# Mutating a nanobody against a DUF47 family protein

The target is a DUF47 family protein from Chloroflexota, possibly one domain of it: MKDVISDLYEKITGESTSLGKLFSKIPGIEGYMERSRRREADQLLRETIAARLEEIRLQLGNVHDELGQDIIKAIDHADSFGRVDTKLMGLIGKIKDAPQGYAGFFDAVKVKEEDLARLYAFDEQMLNHVDQIEAGVAALGKAVREDGDIAGALRELDTAVDEANRTFATRGELLSGVADY

The starting nanobody, with both chains numbered sequentially rather than by an antibody scheme: EVQLVESGGGLVQPGGSLRLSCAASGRTSNVYAMGWYRQAPGKGRELVAGIIASTGSTGYADSVKGRFTISRDNAKNTLYLQMNSLRPEDTAVYYCAFLTRGSGGSVIGLRRYWGQGTLVTVSS

Predicted starting complex, target first:
């Protein structure tokens, strides 16, 4: 089962990265493969991602404080900054509050290997989005400190948060597409 | 909803002074910040002076520091820009802007409102 799932995962992601690397990042996430562990594995993923995003949002708050030392820049970027922060806060809330009421996946005796591979691919894509958002906040901080392209950094960060939201929005369809015979 | 009306623009010689006014009406509670922008022909809008509503702190673009003074009269709900030692490069349409907070009291849901603009021409 794991070998087949790993092969399907690599075909889906187009990456040379194996499932073993994902399992190292979130120990216990392999629990999707066992009916009794699926709710715990899902909760572990969501809590891990949300905790990372909360830390990143604290970093964004520090960047906002630095920006506020220049009244002109603070006013000029206030609406773009607020929009990004609102989207990030909304994403964190959606991840923390995501339902586990999709009885098919969580209660299924059998789950197709392709469906498991798609769920693990989704999890890795979400971790990649977190990395991109973190890099976007770091780039924004650099632009603020070095009087760089603050507007450009905010646009790129806004895009990264939008992409994370779009990916997370597919979770319901992924879970509901899993059938138990 | 905020409505903003600018006045006080006109033609002035280099070295002269003008005072711009911006009368605000409508929902002016929850203002986060106020400012004066300008737009010269063929250029983008530039914030030249701003006030943070809660602290009264002011800031100025380097190009106008020491020459322009932003102020407000909360009783009249009016924002002012005193422009002294005017130069030909100050020629622009000047816009008043208010940034209002949404419900919840943070920068979430900020709205930026503009006036129609008032032309300032600095020329011999």
């Amino acid at each position: 089962m794991k070998d087949v799932i790993s092969d399907l995962y690599e075909k889906i992601t187009g990456e040379s990265t194996s499932l073993g690397k994902l399992f190292s990042k979130i120990p216990g996430i392999e629990g999707y493969m066992e009916r009794s562990r699926r709710r715990e594995a899902d909760q572990l993923l969501r809590e891990t991602i949300a905790a990372r995003l909360e830390e990143i949002r604290l970093q964004l708050g520090n960047v906002h404080d630095e920006l506020g030392q220049d009244i002109i820049k603070a006013i000029d970027h206030a609406d773009s900054f607020g929009r990004v922060d609102t989207k990030l806060m909304g994403l964190i809330g959606k991840i923390k509050d995501a339902p586990q009421g999709y009885a098919g996946f969580f209660d299924a005796v059998k789950v197709k290997e392709e469906d498991l591979a798609r769920l693990y691919a989704f999890d890795e894509q979400m971790l990649n989005h977190v990395d991109q958002i973190e890099a976007g906040v770091a780039a924004l901080g650099k632009a603020v400190r070095e009087d760089g392209d603050i507007a450009g950094a905010l646009r790129e960060l806004d895009t990264a948060v939008d992409e994370a939201n779009r990916t997370f929005a597919t979770r319901g369809e992924l879970l509901s597409g899993v059938a138990d015979y | 909803e905020v409505q903003l009306v600018e006045s006080g623009g006109g033609l002035v010689q280099p070295g002269g002074s003008l005072r711009l006014s911006c009368a605000a009406s409508g929902r002016t509670s929850n203002v986060y910040a106020m400012g004066w922008y300008r737009q010269a022909p063929g250029k983008g809008r530039e914030l030249v002076a701003g006030i943070i509503a809660s602290t009264g702190s002011t800031g100025y673009a380097d190009s106008v520091k020491g020459r322009f003074t932003i102020s407000r009269d909360n009783a009249k709900n009016t924002l002012y820009l005193q422009m002294n030692s005017l130069r030909p490069e100050d020629t622009a349409v000047y816009y008043c802007a208010f940034l209002t907070r949404g419900s919840g009291g943070s920068v979430i849901g900020l709205r930026r409102y503009w006036g129609q603009g008032t032309l300032v021409t600095v020329s011999s």

Every structure and binding outcome here is a computational prediction, not an experimental measurement.

## 1. G50E

The G50E substitution seems to hurt predicted binding badly. The binder's G50, in CDR2, lies just within reach of I71, I72 and I75 on a target helix. With glutamate there, the model cannot place the nanobody reliably. A long, charged side chain probably fits poorly beside these greasy residues, so the starting design remains the parent sequence.

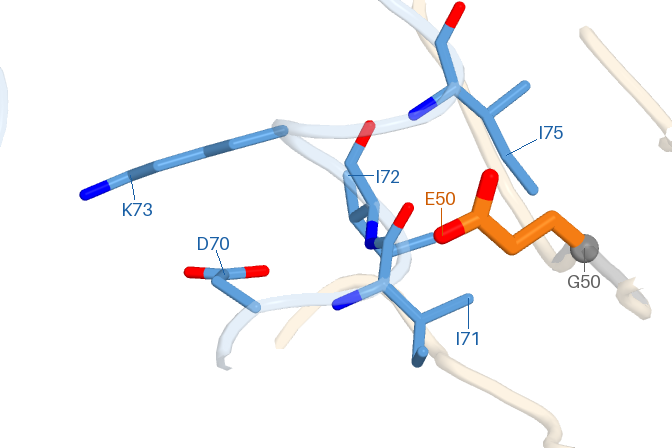
G50E laid onto the parent's pose near target I71, I72 and I75, with the old side chain gray, the new one orange and target residues blue. Here and below, any dashes link polar atoms that lie close in one sampled model; only those that persist from model to model count as bonds in the text.

## 2. S57V and V107N

With S57V and V107N, the binder is predicted to grip the target less well. In CDR2, valine packs against target I71, which serine only grazed. In CDR3, asparagine trades a faint touch on target G82 for a hydrogen bond to D85. Both look like gains, so the contacts don't explain the decline. Neither is kept.

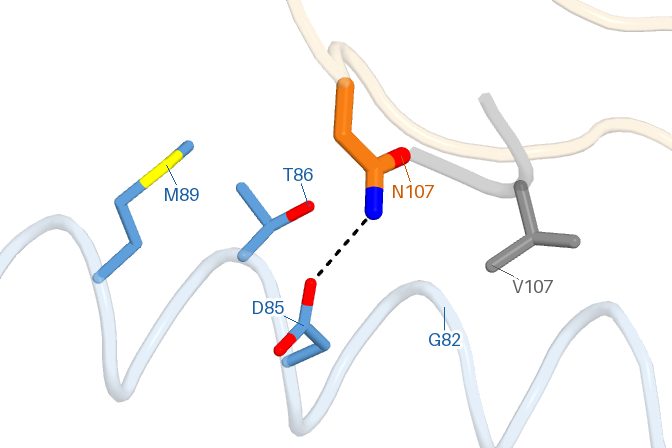
V107N with the old binder laid onto the new pose, near target G82, D85 and T86.

## 3. I52Y, G109E and L110F

Grafting I52Y, G109E and L110F onto the parent sequence improves its modelled grip. In CDR2, I52 packed against target I71 and I75. Tyrosine keeps I71, leaves I75, and both rests on G68 and hydrogen-bonds to its backbone.

In CDR3, G109 had no lasting contact, whereas glutamate hydrogen-bonds to target T86. F110 retains leucine's contact with target A78 and extends to H64. Longer side chains may help by covering more of the helical surface, though none can be credited individually. All three enter the parent sequence.

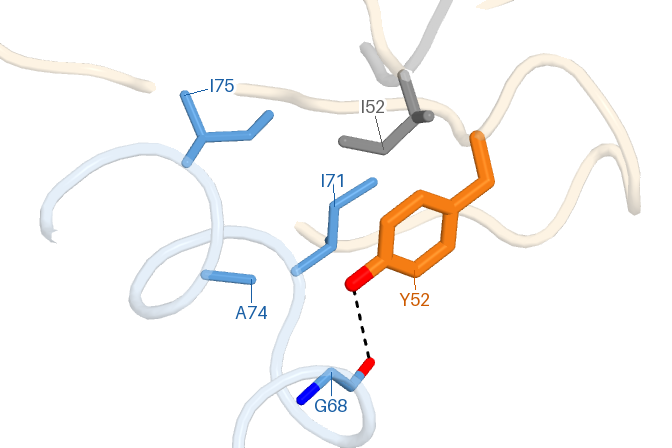
I52Y beside target G68, I71 and I75.

## 4. Y52F and L99Q

Relative to the parent sequence, Y52F and L99Q seem to strongly disfavor complex formation in the model. Without the hydroxyl, F52 loses the hydrogen bond to target G68, but still packs on G68 and I71 and adds A74. In CDR3, Q99 lies against target I75 as leucine did, and also hydrogen-bonds to its backbone.

Pressing a polar amide against an isoleucine may cost more than that bond repays, but the two effects can't be separated here. Both substitutions are dropped.

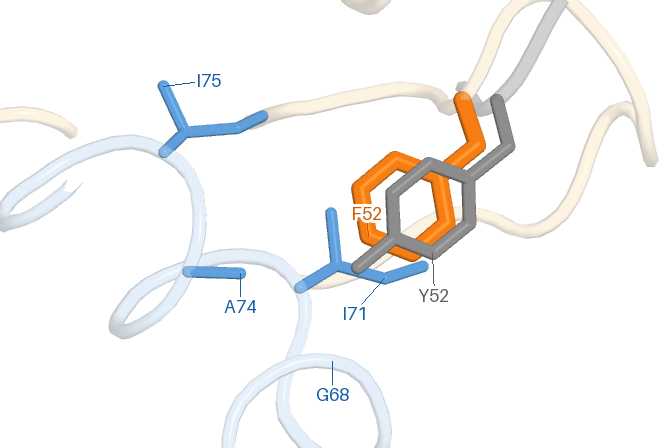
Y52F beside target G68, I71 and A74.

## 5. G59I

Per the model, G59I probably impairs recognition of the target severely. The binder's G59, in CDR2, brushes target I71 and I72, and the mutant has no dependable binding pose. Isoleucine would suit those neighbors chemically, so the likelier problem is space, or a backbone shape that needs glycine. G59 stays.

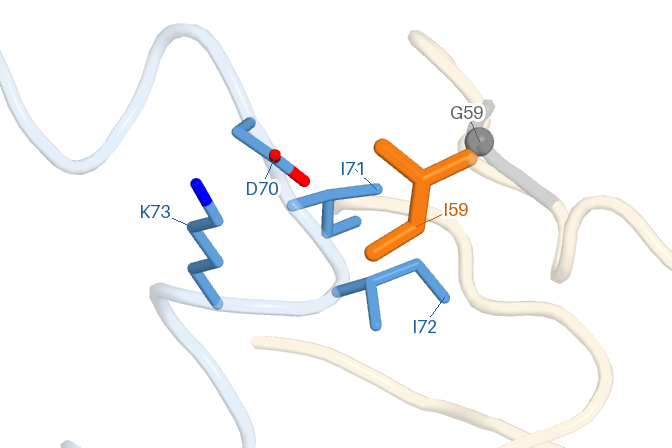
G59I laid onto the parent's pose, near target I71 and I72.

## 6. G59N

The G59N substitution seems to do heavy damage to predicted binding. Glycine's light contact with target I71 and I72 again gives way to an unresolved complex. Since polar asparagine fares like hydrophobic isoleucine, size probably matters more than polarity here. The parent sequence keeps its glycine.

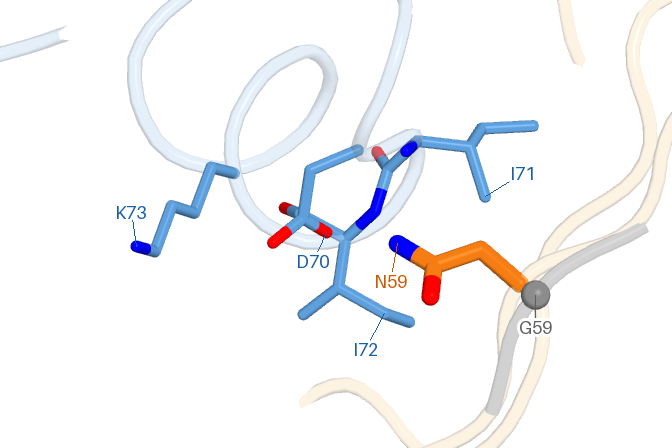
G59N laid onto the parent's pose, near target I71 and I72.

## 7. Y52E

With Y52E, the binder is expected to grip the target about as well as before. Glutamate gives up both the packing and the hydrogen bond at target G68, retaining only I71.

That bond therefore looks dispensable, which shifts suspicion for mutant 4 toward L99Q, although that substitution was not tested alone. With nothing gained, Y52 stays.

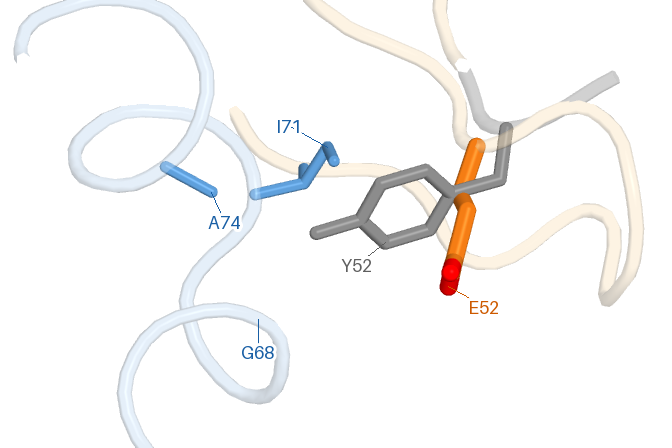
Y52E beside target G68 and I71.

## 8. G59L and S106Q

Adding G59L and S106Q to the parent sequence greatly loosens its predicted grip. G59 sat close to target I71 and I72, while S106, in CDR3, hydrogen-bonded to target D85. The model finds no convincing placement for the mutant.

Leucine fits the pattern of crowding at position 59, which could account for the whole result and leaves glutamine's effect unknown. Neither is kept.

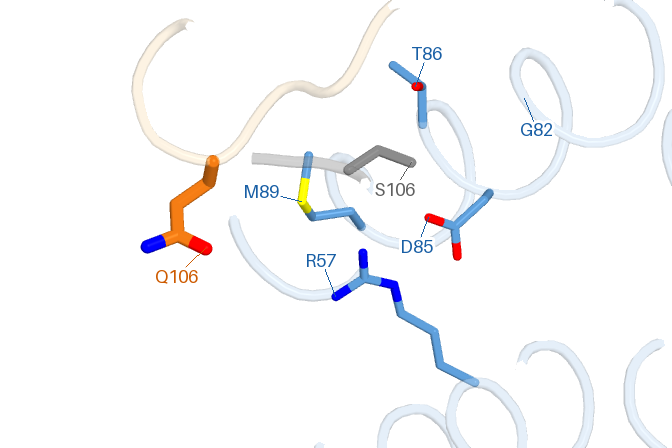
S106Q laid onto the parent's pose, near target G82, D85 and T86.

## 9. Y32T, Y52N and R112F

Compared with the parent sequence, Y32T, Y52N and R112F appear to make the modelled complex far less favorable. Y32, in CDR1, only skimmed target H64, and Y52 engaged G68 and I71. R112, in CDR3, formed a salt bridge with target D79 and a hydrogen bond to the I75 backbone.

The mutant's pose is too uncertain to read. Phenylalanine cannot pair with an aspartate as arginine does, making R112F a plausible culprit, but two aromatic rings vanish at the same time. All three are discarded.

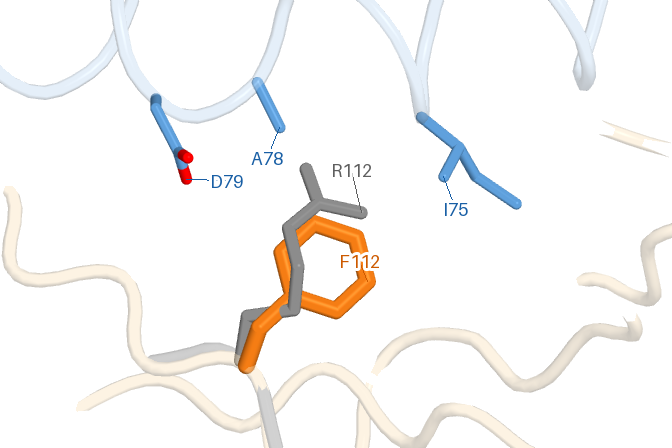
R112F laid onto the parent's pose, near target I75, A78 and D79.

## 10. Y32W

According to the model, Y32W probably enhances recognition of the target. Where tyrosine made only glancing contact with target H64, tryptophan packs against A74. Alanine's small side chain leaves room on a helix surface, and the broader indole ring likely fills it. This substitution comes alone, so it earns the credit and joins the parent sequence.

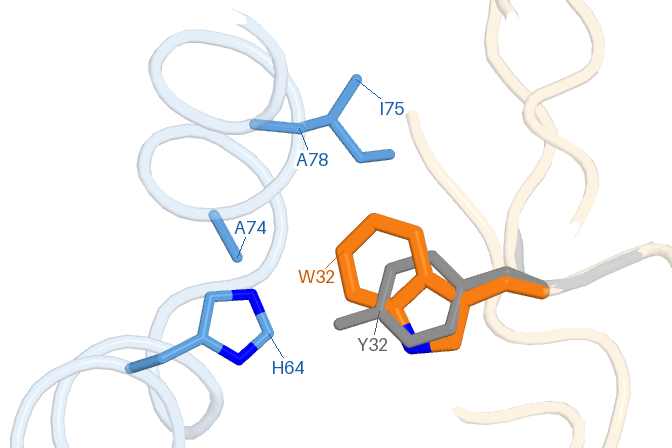
Y32W beside target H64, A74, I75 and A78.

## 11. L99P and I108T

The L99P and I108T pair seems to weaken predicted binding sharply. Proline still meets target I75, as leucine did. But I108, in CDR3, lay across target L60, H64, F81 and D85, and threonine holds none of them steadily.

Elsewhere, the binder's Y37 loses its hydrogen bond to target D76, E109 leaves G82, and F110 gives up H64 while gaining D79. Threonine is probably too short and polar for the L60 and F81 patch, and proline may also distort the loop. Neither is carried forward.

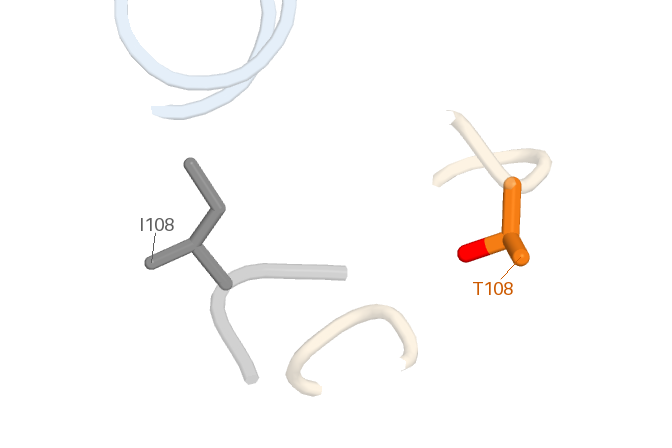
I108T with the old binder laid onto the new pose, and no target residue close enough to draw.

## 12. I51V, I108V and R112Y

With I51V, I108V and R112Y, the binder is computed to hold the target less firmly. Position 51, in CDR2, goes from brushing target I71 and I75 to brushing I71 alone. V108 loses isoleucine's packing and merely grazes target G82 and D85. Y112 preserves the hydrogen bond to the target's I75 backbone but not the D79 salt bridge. The binder's F110 gains packing on target A78, while E109 loses G82.

Valine is hydrophobic yet still loses the patch, suggesting that position 108 needs length. The missing charge pair may contribute too. The parent sequence is unchanged.

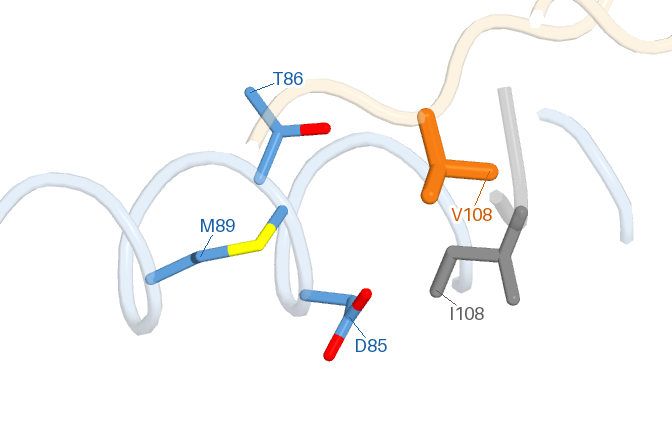
I108V with the old binder laid onto the new pose, near target D85, T86 and M89.

## 13. V107P and I108L

Grafting V107P and I108L onto the parent sequence tightens its predicted grip. V107 had no stable contact in the parent, while proline lightly touches target R57, D85 and M89. L108 covers the same target residues as isoleucine: L60, H64, F81 and D85. The binder's S106 gains packing on D85, although Y37 loses its bond to target D76 and E109 slips off G82.

Proline may stiffen CDR3 in a useful shape, or leucine's branching may fit the patch better. Both go into the parent sequence.

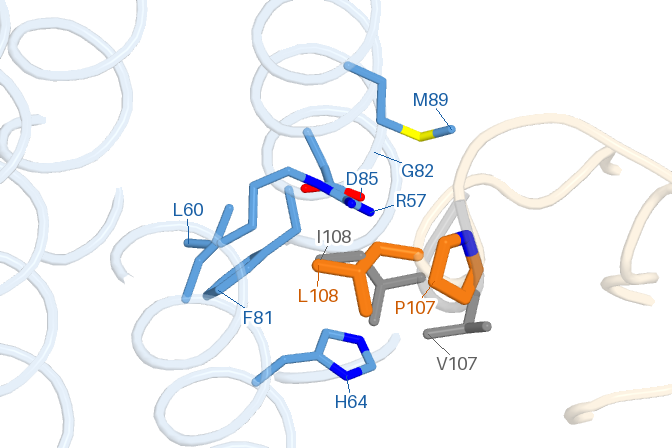
V107P and I108L beside target R57, L60, H64, F81, D85 and M89.

## 14. I51E, T58I and S106R

Relative to the parent sequence, I51E, T58I and S106R seem to disfavor the predicted complex. CDR2 positions 51 and 58 just graze target I71, before and after. S106 hydrogen-bonded to target D85 and nestled against D85 and T86, but arginine packs on M89 instead, and E109 loses its bond to T86.

The binder's R101 gains a salt bridge to target D65, and the G105 backbone bonds to R57. These may not make up for losing the close fit at D85 and T86, though the CDR2 changes could also matter. None is kept.

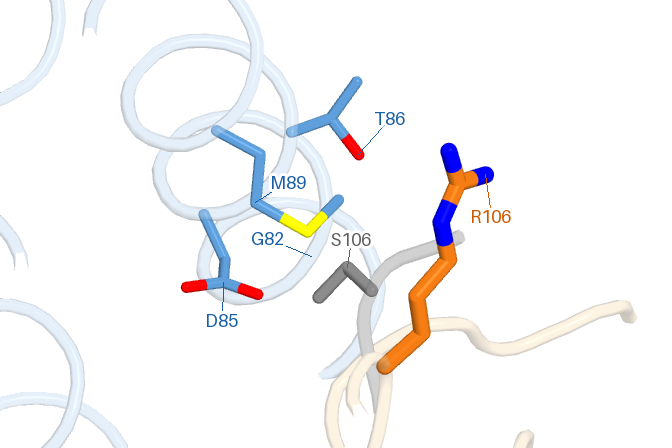
S106R beside target D85, T86 and M89.

## 15. S103Y

Per the model, S103Y probably leaves recognition of the target intact. Neither serine nor tyrosine at this CDR3 position makes lasting contact, so the ring apparently has nothing to rest on. The parent sequence keeps S103.

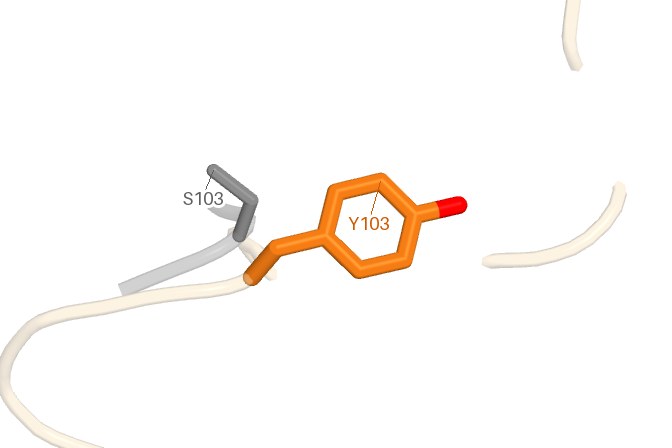
S103Y, with no target residue close enough to draw.

## 16. S29F

The S29F substitution seems to do little to predicted binding. This CDR1 position stays off the target with either side chain. Extra hydrophobic surface offers little without a partner, and S29 stays.

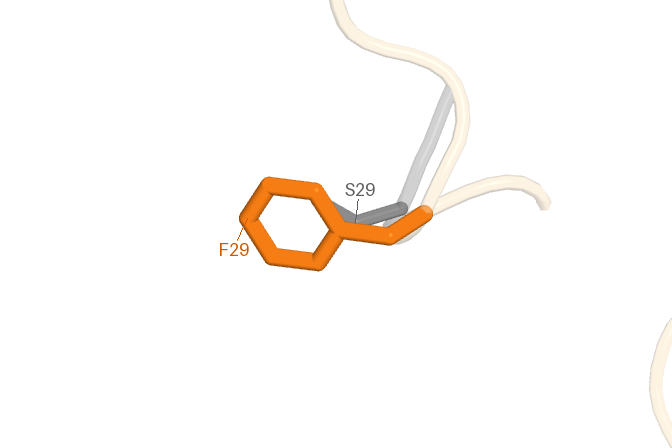
S29F, with no target residue near enough to show.

## 17. V31T and S103Y

With V31T and S103Y, the binder's modelled grip is about the same. Neither position 31, in CDR1, nor position 103 engages the target steadily before or after, which likely explains the indifference. Neither substitution is adopted.

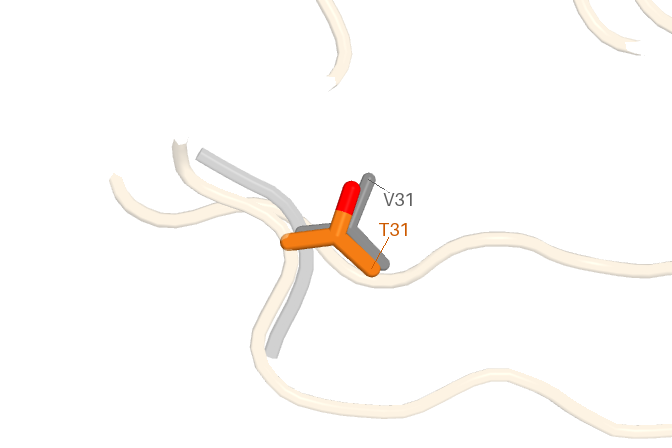
V31T, with no target residue within drawing range.

## 18. G50D and L108I

Introducing G50D and L108I into the parent sequence drastically loosens its predicted grip. G50 skirted target I71, I72 and I75, and L108 packed on L60, H64, F81 and D85. The mutant has no trustworthy pose.

Isoleucine at 108 worked in earlier parents, whereas aspartate echoes G50E by putting an acid beside the target's isoleucines. G50D is thus the likelier cause. Both are dropped.

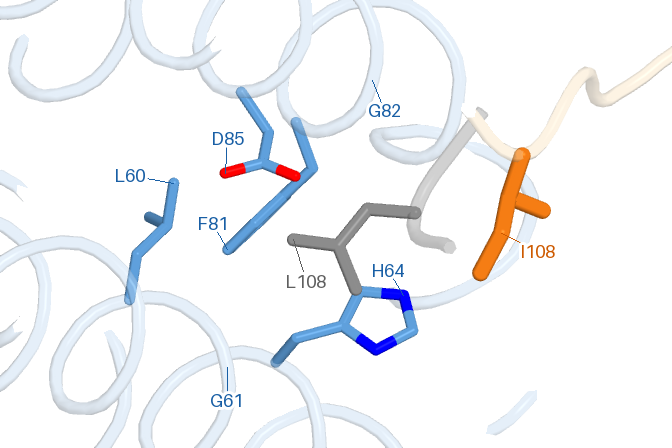
L108I laid onto the parent's pose, near target L60, H64, F81 and D85.

## What this target wants

The best design is mutant 13, which carries Y32W, I52Y, V107P, I108L, G109E and L110F. It is predicted to bind far better than the starting nanobody, with a confidently modelled interface.

Its sequence is: EVQLVESGGGLVQPGGSLRLSCAASGRTSNVWAMGWYRQAPGKGRELVAGIYASTGSTGYADSVKGRFTISRDNAKNTLYLQMNSLRPEDTAVYYCAFLTRGSGGSPLEFRRYWGQGTLVTVSS

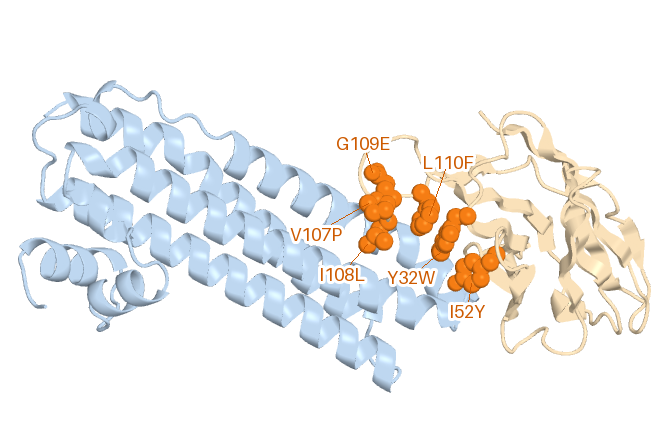
The final complex, with the target pale blue, the binder pale orange and the side chains that differ from the start as orange spheres.

The predictions favor hydrophobic cover for two patches on the target's helices. Around target I71, I72, A74 and I75, this comes from the binder's W32, A33, framework L47, Y52 and L99. A broad ring helps at 32, while 52 tolerates glutamate. At target L60, H64, A78 and F81, the cover comes from L108 and F110, and position 108 appears to need a side chain as long as leucine or isoleucine.

The favored design also supplies polar partners: a small hydroxyl on S106 for target D85, an acid on E109 for T86, and a positive charge on R112 for D79. These positions, like P107, changed only in combination, so their individual worth is uncertain.

The predictions argue against acids at binder position 50 and against replacing G59, so both are best left as glycine. More tentatively, they disfavor shortening residue 108, swapping L99 for glutamine or proline, and losing R112. The substitutions tried at 29, 31 and 103, which make no steady contact with the target, bring no predicted gain.